The target is the hydrogenase maturation factor HypA from Streptosporangiales.

Target sequence: MHEFGIAEAVLDAVERRAEGRRVERVRVRAGALLRITGPALEQAFSLVSPGTVAEGAAVDLTVVPVRLTCSSCGGDEETTDALAVCGGCGSTDVDLRGGDELVLESIQMEGATHVPGNSRRDRGDPAGPH

Starting binder sequence: NLLDARERAFRSTLQAILDAAPPSRPESLSITIRVRPRRLPDGSWEFTQEATLEEYDANGNRTVYRFSGVLRLRQ

Modelled complex:
């Protein structure tokens, strides 16, 4: 299950930047084409994080839709189910765009005053939008 | 397979951006990883790698690091 490899990589990043501080929350955005689920990532993280500064941290995953354009009916839609079929007509003659990005959106350290935005939106906040 | 290759490309890309950035103690950070596969004629995978690391200190000052590369992986 590739969620474990991703969780290990995220944990390494967290440990390198936390420098001994406890980590309270990690937020991840994943394109739908990666087929990562929140429960699986959370479980993977809980299995690799014991004994680390990130033990017990909350793990949030947002799945980013892929955009699908159908050559058969001209349909244009967004979907999170990572299937390569048009929802309108069932054709497999589709073009997929986006949905292939993996973002470690934010890491929240214990006691940090700078909290990444919810809905993950840019409000001009120095915390990176998501 | 593609899933294994993508995971390896992600780990390599994340390590590369973290290695490129000097040590720091940010209050928060964001890392964007994009790895885009291309299947080569010999059956191996090539990935375009892109990463951006944004770090914020206690005063909200932002520092940005970027990495780009190409990685070839056999299945």
């Amino acid at each position: 299950m590739h969620e474990f490899g991703i969780a290990e990589a995220v944990l390494d990043a967290v440990e390198r930047r936390a420098e001994g501080r406890r980590v309270e929350r990690v937020r991840v955005r994943a394109g739908a084409l990666l087929r990562i689920t929140g429960p699986a990532l959370e479980q993977a993280f809980s299995l690799v994080s014991p004994g680390t500064v990130a033990e017990g941290a909350a793990v949030d995953l947002t799945v980013v839709p892929v955009r699908l354009t159908c050559s058969s009916c001209g349909g244009d839609e967004e979907t999170t189910d990572a299937l390569a079929v048009c929802g309108g007509c069932g054709s497999t003659d589709v073009d997929l765009r986006g949905g292939d990005e993996l973002v470690l959106e934010s890491i929240q350290m214990e006691g940090a005053t700078h909290v990444p935005g919810n809905s993950r939106r840019d409000r001009g906040d120095p915390a990176g939008p998501h | 397979n593609l899933l294994d290759a993508r995971e390896r490309a992600f780990r390599s890309t994340l390590q590369a951006i973290l290695d490129a950035a000097p040590p720091s103690r940010p209050e928060s950070l964001s890392i964007t990883i994009r790895v885009r596969p291309r299947r080569l004629p010999d059956g191996s995978w090539e990935f375009t790698q892109e990463a951006t690391l944004e770090e914020y200190d206690a005063n909200g000052n932002r520092t940005v690091y970027r990495f780009s590369g190409v990685l070839r992986l056999r299945q």

All structures and binding outcomes described here were computed predictions, not measurements.

## Trial 1

The binder received three substitutions: glutamate 7 to arginine, alanine 21 to glutamate and alanine 58 to methionine. Glu7, in its helix, had rested against target His2 and Gly5, while the two loop alanines contributed little or no contact. Predicted binding was unaffected, and the starting design remained the parent. Arg7 hydrogen-bonded to target His2 and the backbone of Leu34 and Arg35, but these extra bonds brought no evident benefit.

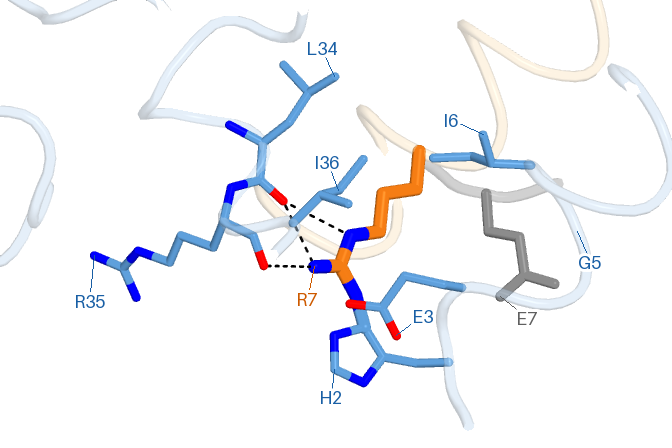
Glutamate 7 to arginine, with the old side chain gray, the new one orange, and target residues including His2, Leu34 and Arg35 blue. The close-ups each come from a single predicted structure, whose polar contacts are dashed; the text counts only contacts that most of the models share.

## Trial 2

In the binder's strands, serine 30 was changed to isoleucine and glutamate 55 to asparagine. Ser30 had grazed the target's strand, and Glu55 had formed a salt bridge with target Arg17. The variant was predicted to bind much as before and was not kept. Ile30 met target Glu105, perhaps offsetting the lost bridge.

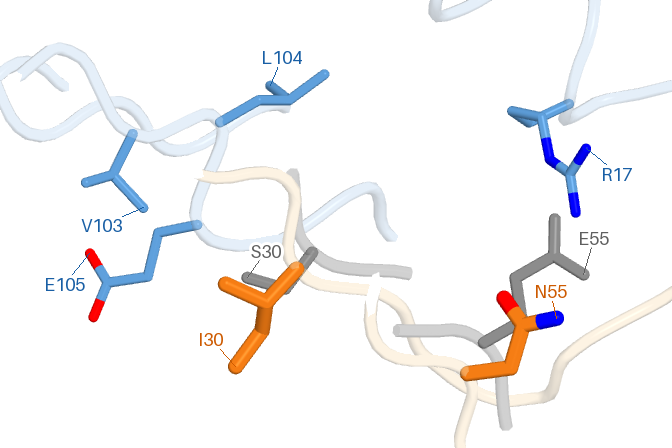
Serine 30 to isoleucine and glutamate 55 to asparagine, with target Arg17 and Glu105.

## Trial 3

The substitutions were threonine 32 to arginine and threonine 63 to serine. Thr32, in the first strand, had touched target Glu101 and Val103, whereas Thr63 had no steady partner. The pair seemed to help predicted binding greatly and gave a new parent. Arg32 kept both contacts and added a salt bridge to Glu101, making it the likelier contributor, since Ser63 stayed off the interface.

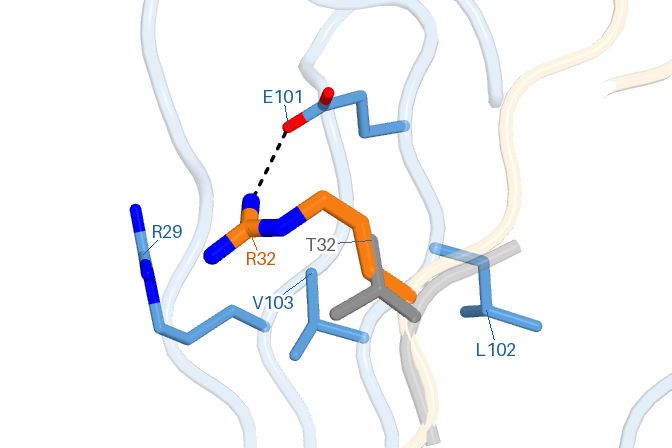
Threonine 32 to arginine, with target Glu101 and Val103.

## Trial 4

This trial changed glutamate 7 to isoleucine, arginine 11 to asparagine and leucine 29 to arginine. Glu7 had contacted target His2 and Gly5, Arg11 had paired with target Glu8, and Leu29 had lain against target Arg17 and Ile107. In the prediction, the variant fell far short of the parent. It could not be placed reliably on the target, so its contacts were unknown. Repulsion between Arg29 and target Arg17 was one possible cause, and loss of the Glu8 bridge another.

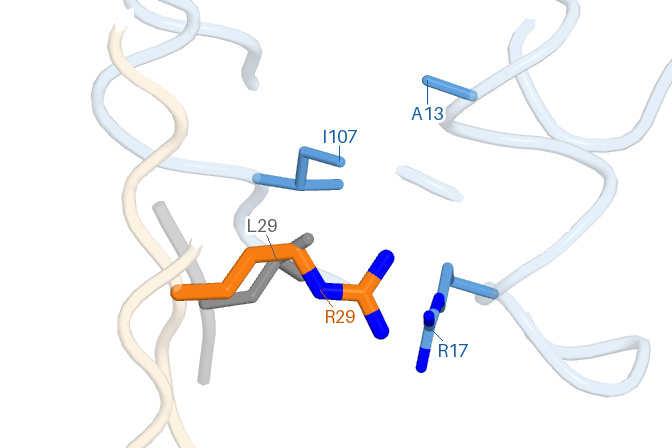
Leucine 29 to arginine, with target Ala13, Arg17 and Ile107.

## Trial 5

Leucine 14 was changed to asparagine, serine 28 to arginine and leucine 29 to glutamate. Leu14 had covered target Ala9 and Ala13, Leu29 had met target Arg17 and Ile107, and Ser28 had no steady contact. Predicted binding suffered heavily. The binder shifted, and although Glu29 formed a salt bridge with Arg17, the two positions lost Ala9 and Ile107. Polar side chains probably made poor replacements for hydrophobic packing.

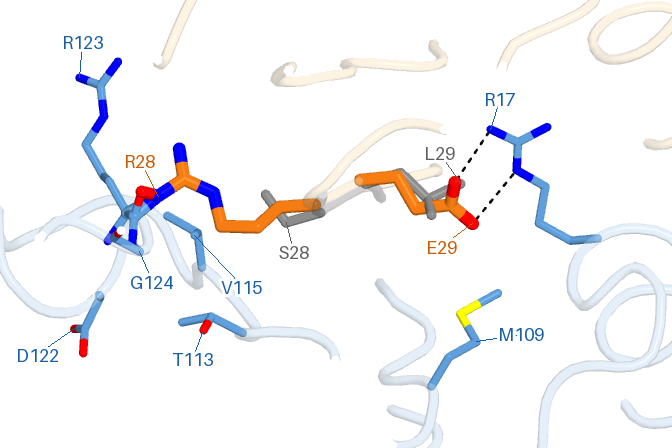
Leucine 29 to glutamate and serine 28 to arginine, with target Arg17, Thr113 and Val115 and the old binder superimposed on the new pose.

## Trial 6

The substitutions were leucine 18 to tyrosine and proline 26 to glutamine. Leu18, in the helix, had sat against target Ala13 and Arg16, and Pro26, in the following loop, had contacted target Arg17 and Arg21. With these changes, the binder was expected to bind far less avidly. No dependable complex emerged. Tyrosine may have been too bulky, or the loop may have needed proline's rigidity.

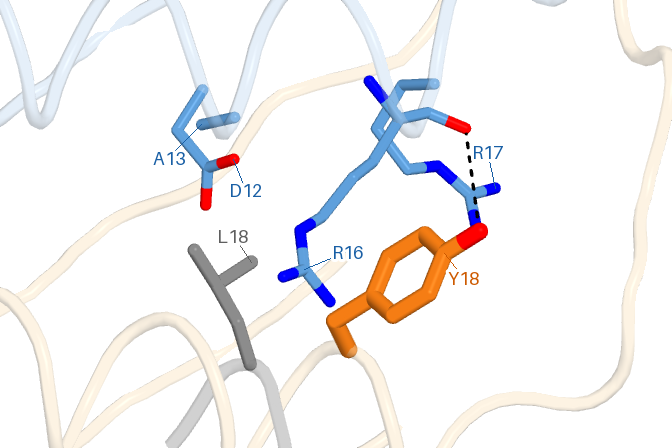
Leucine 18 to tyrosine, with target Ala13, Arg16 and Arg17.

## Trial 7

Phenylalanine 10 was changed to tyrosine, isoleucine 33 to leucine and arginine 34 to tyrosine. Phe10 had touched target Leu34 and Leu102, Ile33 had shared a backbone hydrogen bond with Leu102, and Arg34 had lain along target Asp100 and Glu101. The combination seemed to hurt predicted binding. Leu33 kept the backbone bond, Tyr10 hydrogen-bonded to the Asp100 backbone, and Tyr34 to Glu101. Removing a positive charge beside this acidic pair may have outweighed the new bonds.

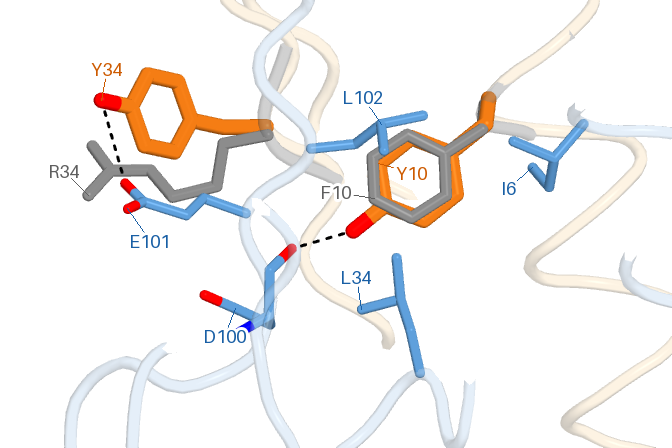
Phenylalanine 10 to tyrosine and arginine 34 to tyrosine, with target Asp100, Glu101 and Leu102.

## Trial 8

This trial changed proline 22 to aspartate, leucine 29 to glutamine and tyrosine 56 to glutamate. The Pro22 backbone had hydrogen-bonded to target Arg17, Leu29 had touched Arg17 and Ile107, and Tyr56 had only brushed the target. The modelled binder underperformed the parent. Gln29 hydrogen-bonded to Arg17 but lost Ile107, and Asp22 lost the backbone bond. A polar contact at position 29 again appeared not to replace leucine's packing.

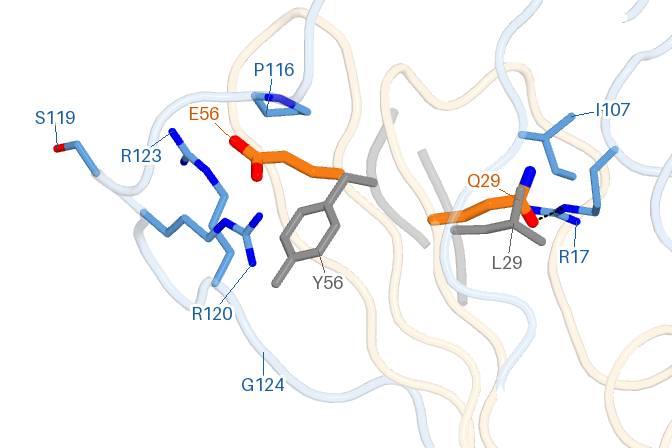
Leucine 29 to glutamine and tyrosine 56 to glutamate, with target Arg17, Ile107 and Gly124.

## Trial 9

The substitutions were phenylalanine 10 to leucine, serine 30 to threonine and asparagine 59 to aspartate. Phe10 had met target Leu34 and Leu102, Ser30 had met target Glu105, and Asn59 had no steady partner. Predicted binding improved, and this variant became the parent. Leu10 lay against target Ile6 and Leu34, while Thr30 kept Glu105 and Asp59 stayed free. Leucine may have fitted the hydrophobic patch better, although its effect was not isolated.

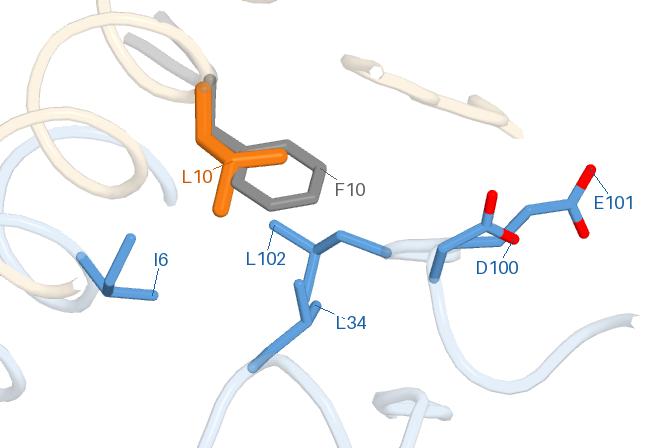
Phenylalanine 10 to leucine, with target Ile6, Leu34 and Leu102.

## Trial 10

Isoleucine 33 was changed to alanine and arginine 34 to glutamate. Ile33 had rested on target Leu102, and Arg34 on target Asp100 and Glu101. With this pair, the binder was predicted to bind less avidly. Ala33 retained the backbone bond but lost the packing, and Glu34 brought negative charge close to both acidic residues. Either defect could have accounted for the decline.

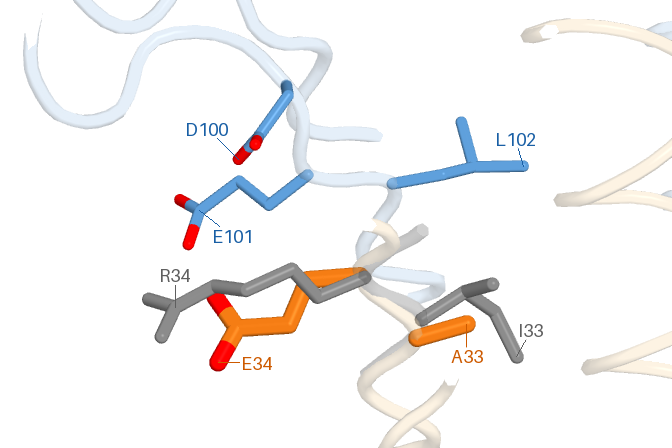
Arginine 34 to glutamate and isoleucine 33 to alanine, with target Asp100, Glu101 and Leu102.

## Trial 11

This trial changed proline 22 to leucine and glutamate 27 to aspartate. Pro22 had bonded to target Arg17 through its backbone, and Glu27 had formed a salt bridge with target Arg21. The changes seemed to do nothing for predicted binding, and the parent was retained. Both interactions survived, which probably explained the tolerance. Asp27 also reached target Ala112, Thr113 and His114 without evident gain.

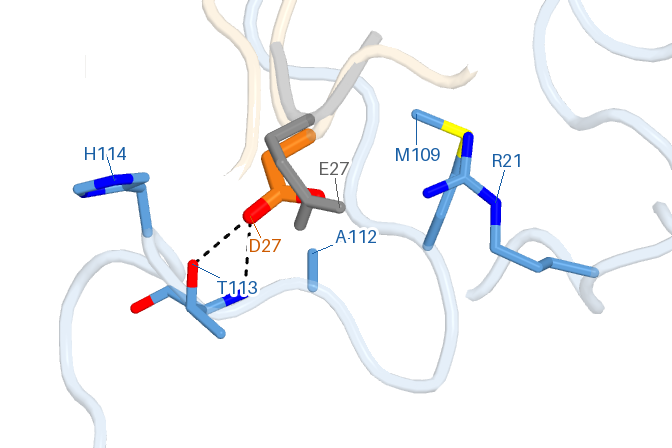
Glutamate 27 to aspartate, with target Arg21, Ala112, Thr113 and His114.

## Trial 12

In the helix, arginine 11 was changed to phenylalanine and aspartate 19 to tyrosine. They had formed salt bridges with target Glu8 and Arg16, respectively. The variant's computed binding fell below the parent's. Phe11 lay against target Glu8 and Ala9, and Tyr19 hydrogen-bonded to Arg16, but the neutral rings apparently could not replace complementary charges.

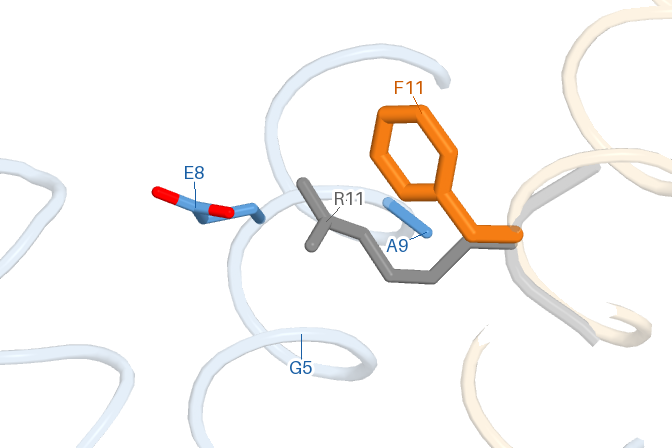
Arginine 11 to phenylalanine, with target Gly5, Glu8 and Ala9.

## Trial 13

The substitutions were proline 22 to alanine, arginine 25 to proline and leucine 53 to phenylalanine. Pro22 had bonded to target Arg17, which Leu53 only grazed, and Arg25 had lain against target Glu19 and Arg21. Predicted binding suffered severely. Ala22 kept the backbone bond and Phe53 packed against Arg17, but Pro25 scarcely reached the target. Lost packing or a constrained loop backbone at position 25 was a plausible cause.

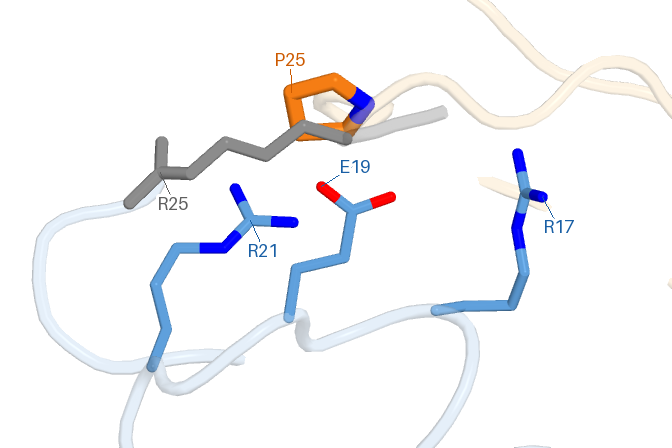
Arginine 25 to proline, with target Arg17, Glu19 and Arg21.

## Trial 14

Glutamate 27 was changed to phenylalanine and arginine 32 to leucine. Glu27 had paired with target Arg21. In this parent, Arg32 had touched target Val103 and lain near target Arg29, without its earlier salt bridge. The resulting binder was expected to bind far less avidly. Leu32 kept Val103, and Phe27 exchanged the Arg21 bridge for a backbone bond to target Met109. The loss of either charge may have been responsible.

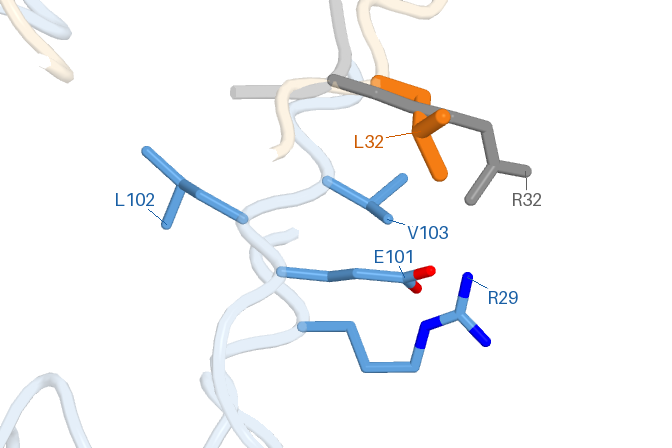
Arginine 32 to leucine, with target Arg29, Glu101 and Val103.

## Trial 15

This trial changed glutamine 15 to serine and isoleucine 33 to leucine. Gln15 had skimmed target Arg16, and Ile33 had held target Leu102 by packing and a backbone bond. The pair seemed to help predicted binding and was carried forward. Both positions kept their contacts, and binder Leu10 now also reached Leu102, suggesting a snugger hydrophobic cluster. The decline in trial 7, which also included Leu33, may therefore have come from the tyrosines.

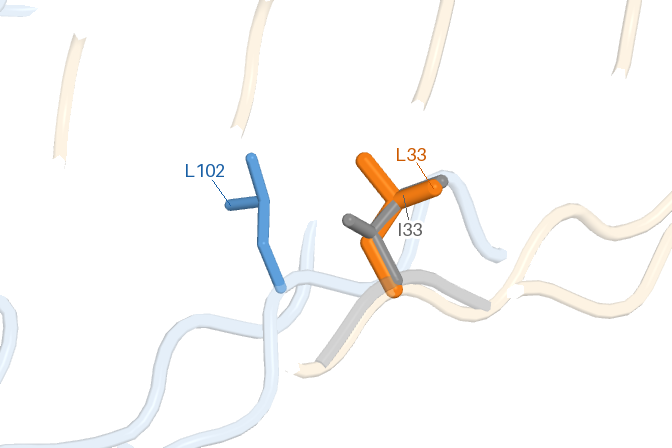
Isoleucine 33 to leucine, with target Leu102 and the old binder superimposed on the new pose.

## Trial 16

The substitutions were leucine 18 to glycine, aspartate 19 to glutamate and serine 68 to tyrosine. Leu18 had covered target Ala13 and Arg16, Asp19 had paired with Arg16, and Ser68 had no steady contact. The modelled binder greatly underperformed the parent. Glu19 preserved the salt bridge and Tyr68 stayed off the interface, pointing to Gly18, which lost the packing and may have destabilized the helix.

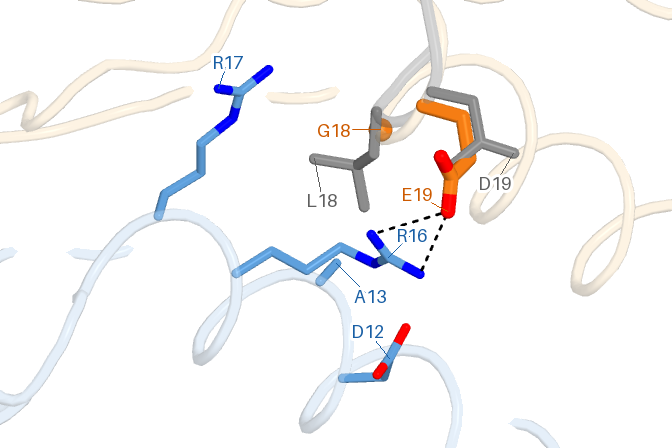
Leucine 18 to glycine and aspartate 19 to glutamate, with target Ala13, Arg16 and Arg17.

## Trial 17

Serine 15 was returned to glutamine and arginine 32 to threonine. Ser15 had brushed target Arg16, and Arg32 had touched target Val103. Predicted binding suffered greatly. Gln15 made only glancing contact, Thr32 kept Val103, and binder Leu10 lost target Leu102. These small differences did not explain so large a decline, although arginine's longer-range attraction to target Glu101 may have mattered.

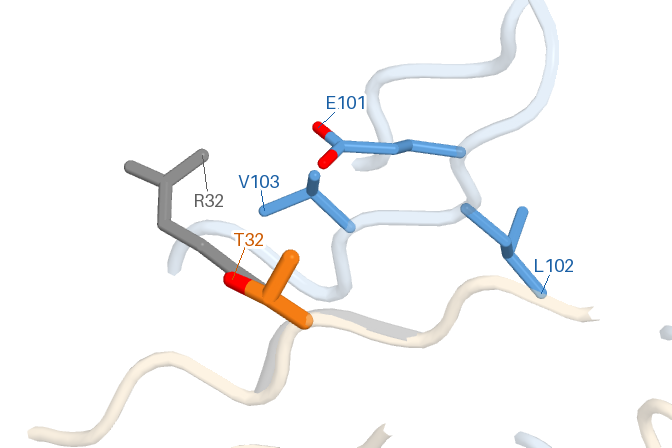
Arginine 32 to threonine, with target Glu101, Leu102 and Val103.

## The final design

The best design came from trial 15 and was predicted to bind far better than the start. It carried Arg32 and Ser63 from trial 3, Leu10, Thr30 and Asp59 from trial 9, and Ser15 and Leu33 from trial 15.

Final binder sequence: NLLDARERALRSTLSAILDAAPPSRPESLTIRLRVRPRRLPDGSWEFTQEATLEEYDADGNRSVYRFSGVLRLRQ

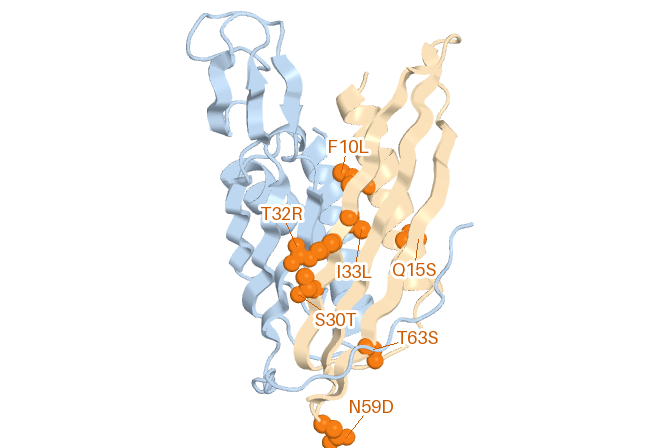
The final complex, with the target pale blue, the binder pale orange and side chains that differ from the start as orange spheres.

The predictions favored a binder that laid its helix against the target's helix and paired its strand, through the backbones of Ile31 and Leu33, with target Leu104 and Leu102. Aliphatic side chains suited the core: binder Leu10 against target Ile6, Leu34 and Leu102, binder Leu14 and Leu18 over target Ala9 and Ala13, binder Leu29 against target Ile107, and binder Leu33 against target Leu102.

Around this core, the predictions favored complementary charges: binder Arg11 facing target Glu8, acidic residues at 19 and 27 facing target Arg16 and Arg21, and arginines at 32 and 34 near target Asp100 and Glu101. Because substitutions came in groups, each preference remained an inference. The changes to avoid were those seen in the poorer variants: polar or very small residues in the core, loss of these charges, and replacement of loop residues Arg25 or Pro26. New hydrogen bonds did not make up for such losses.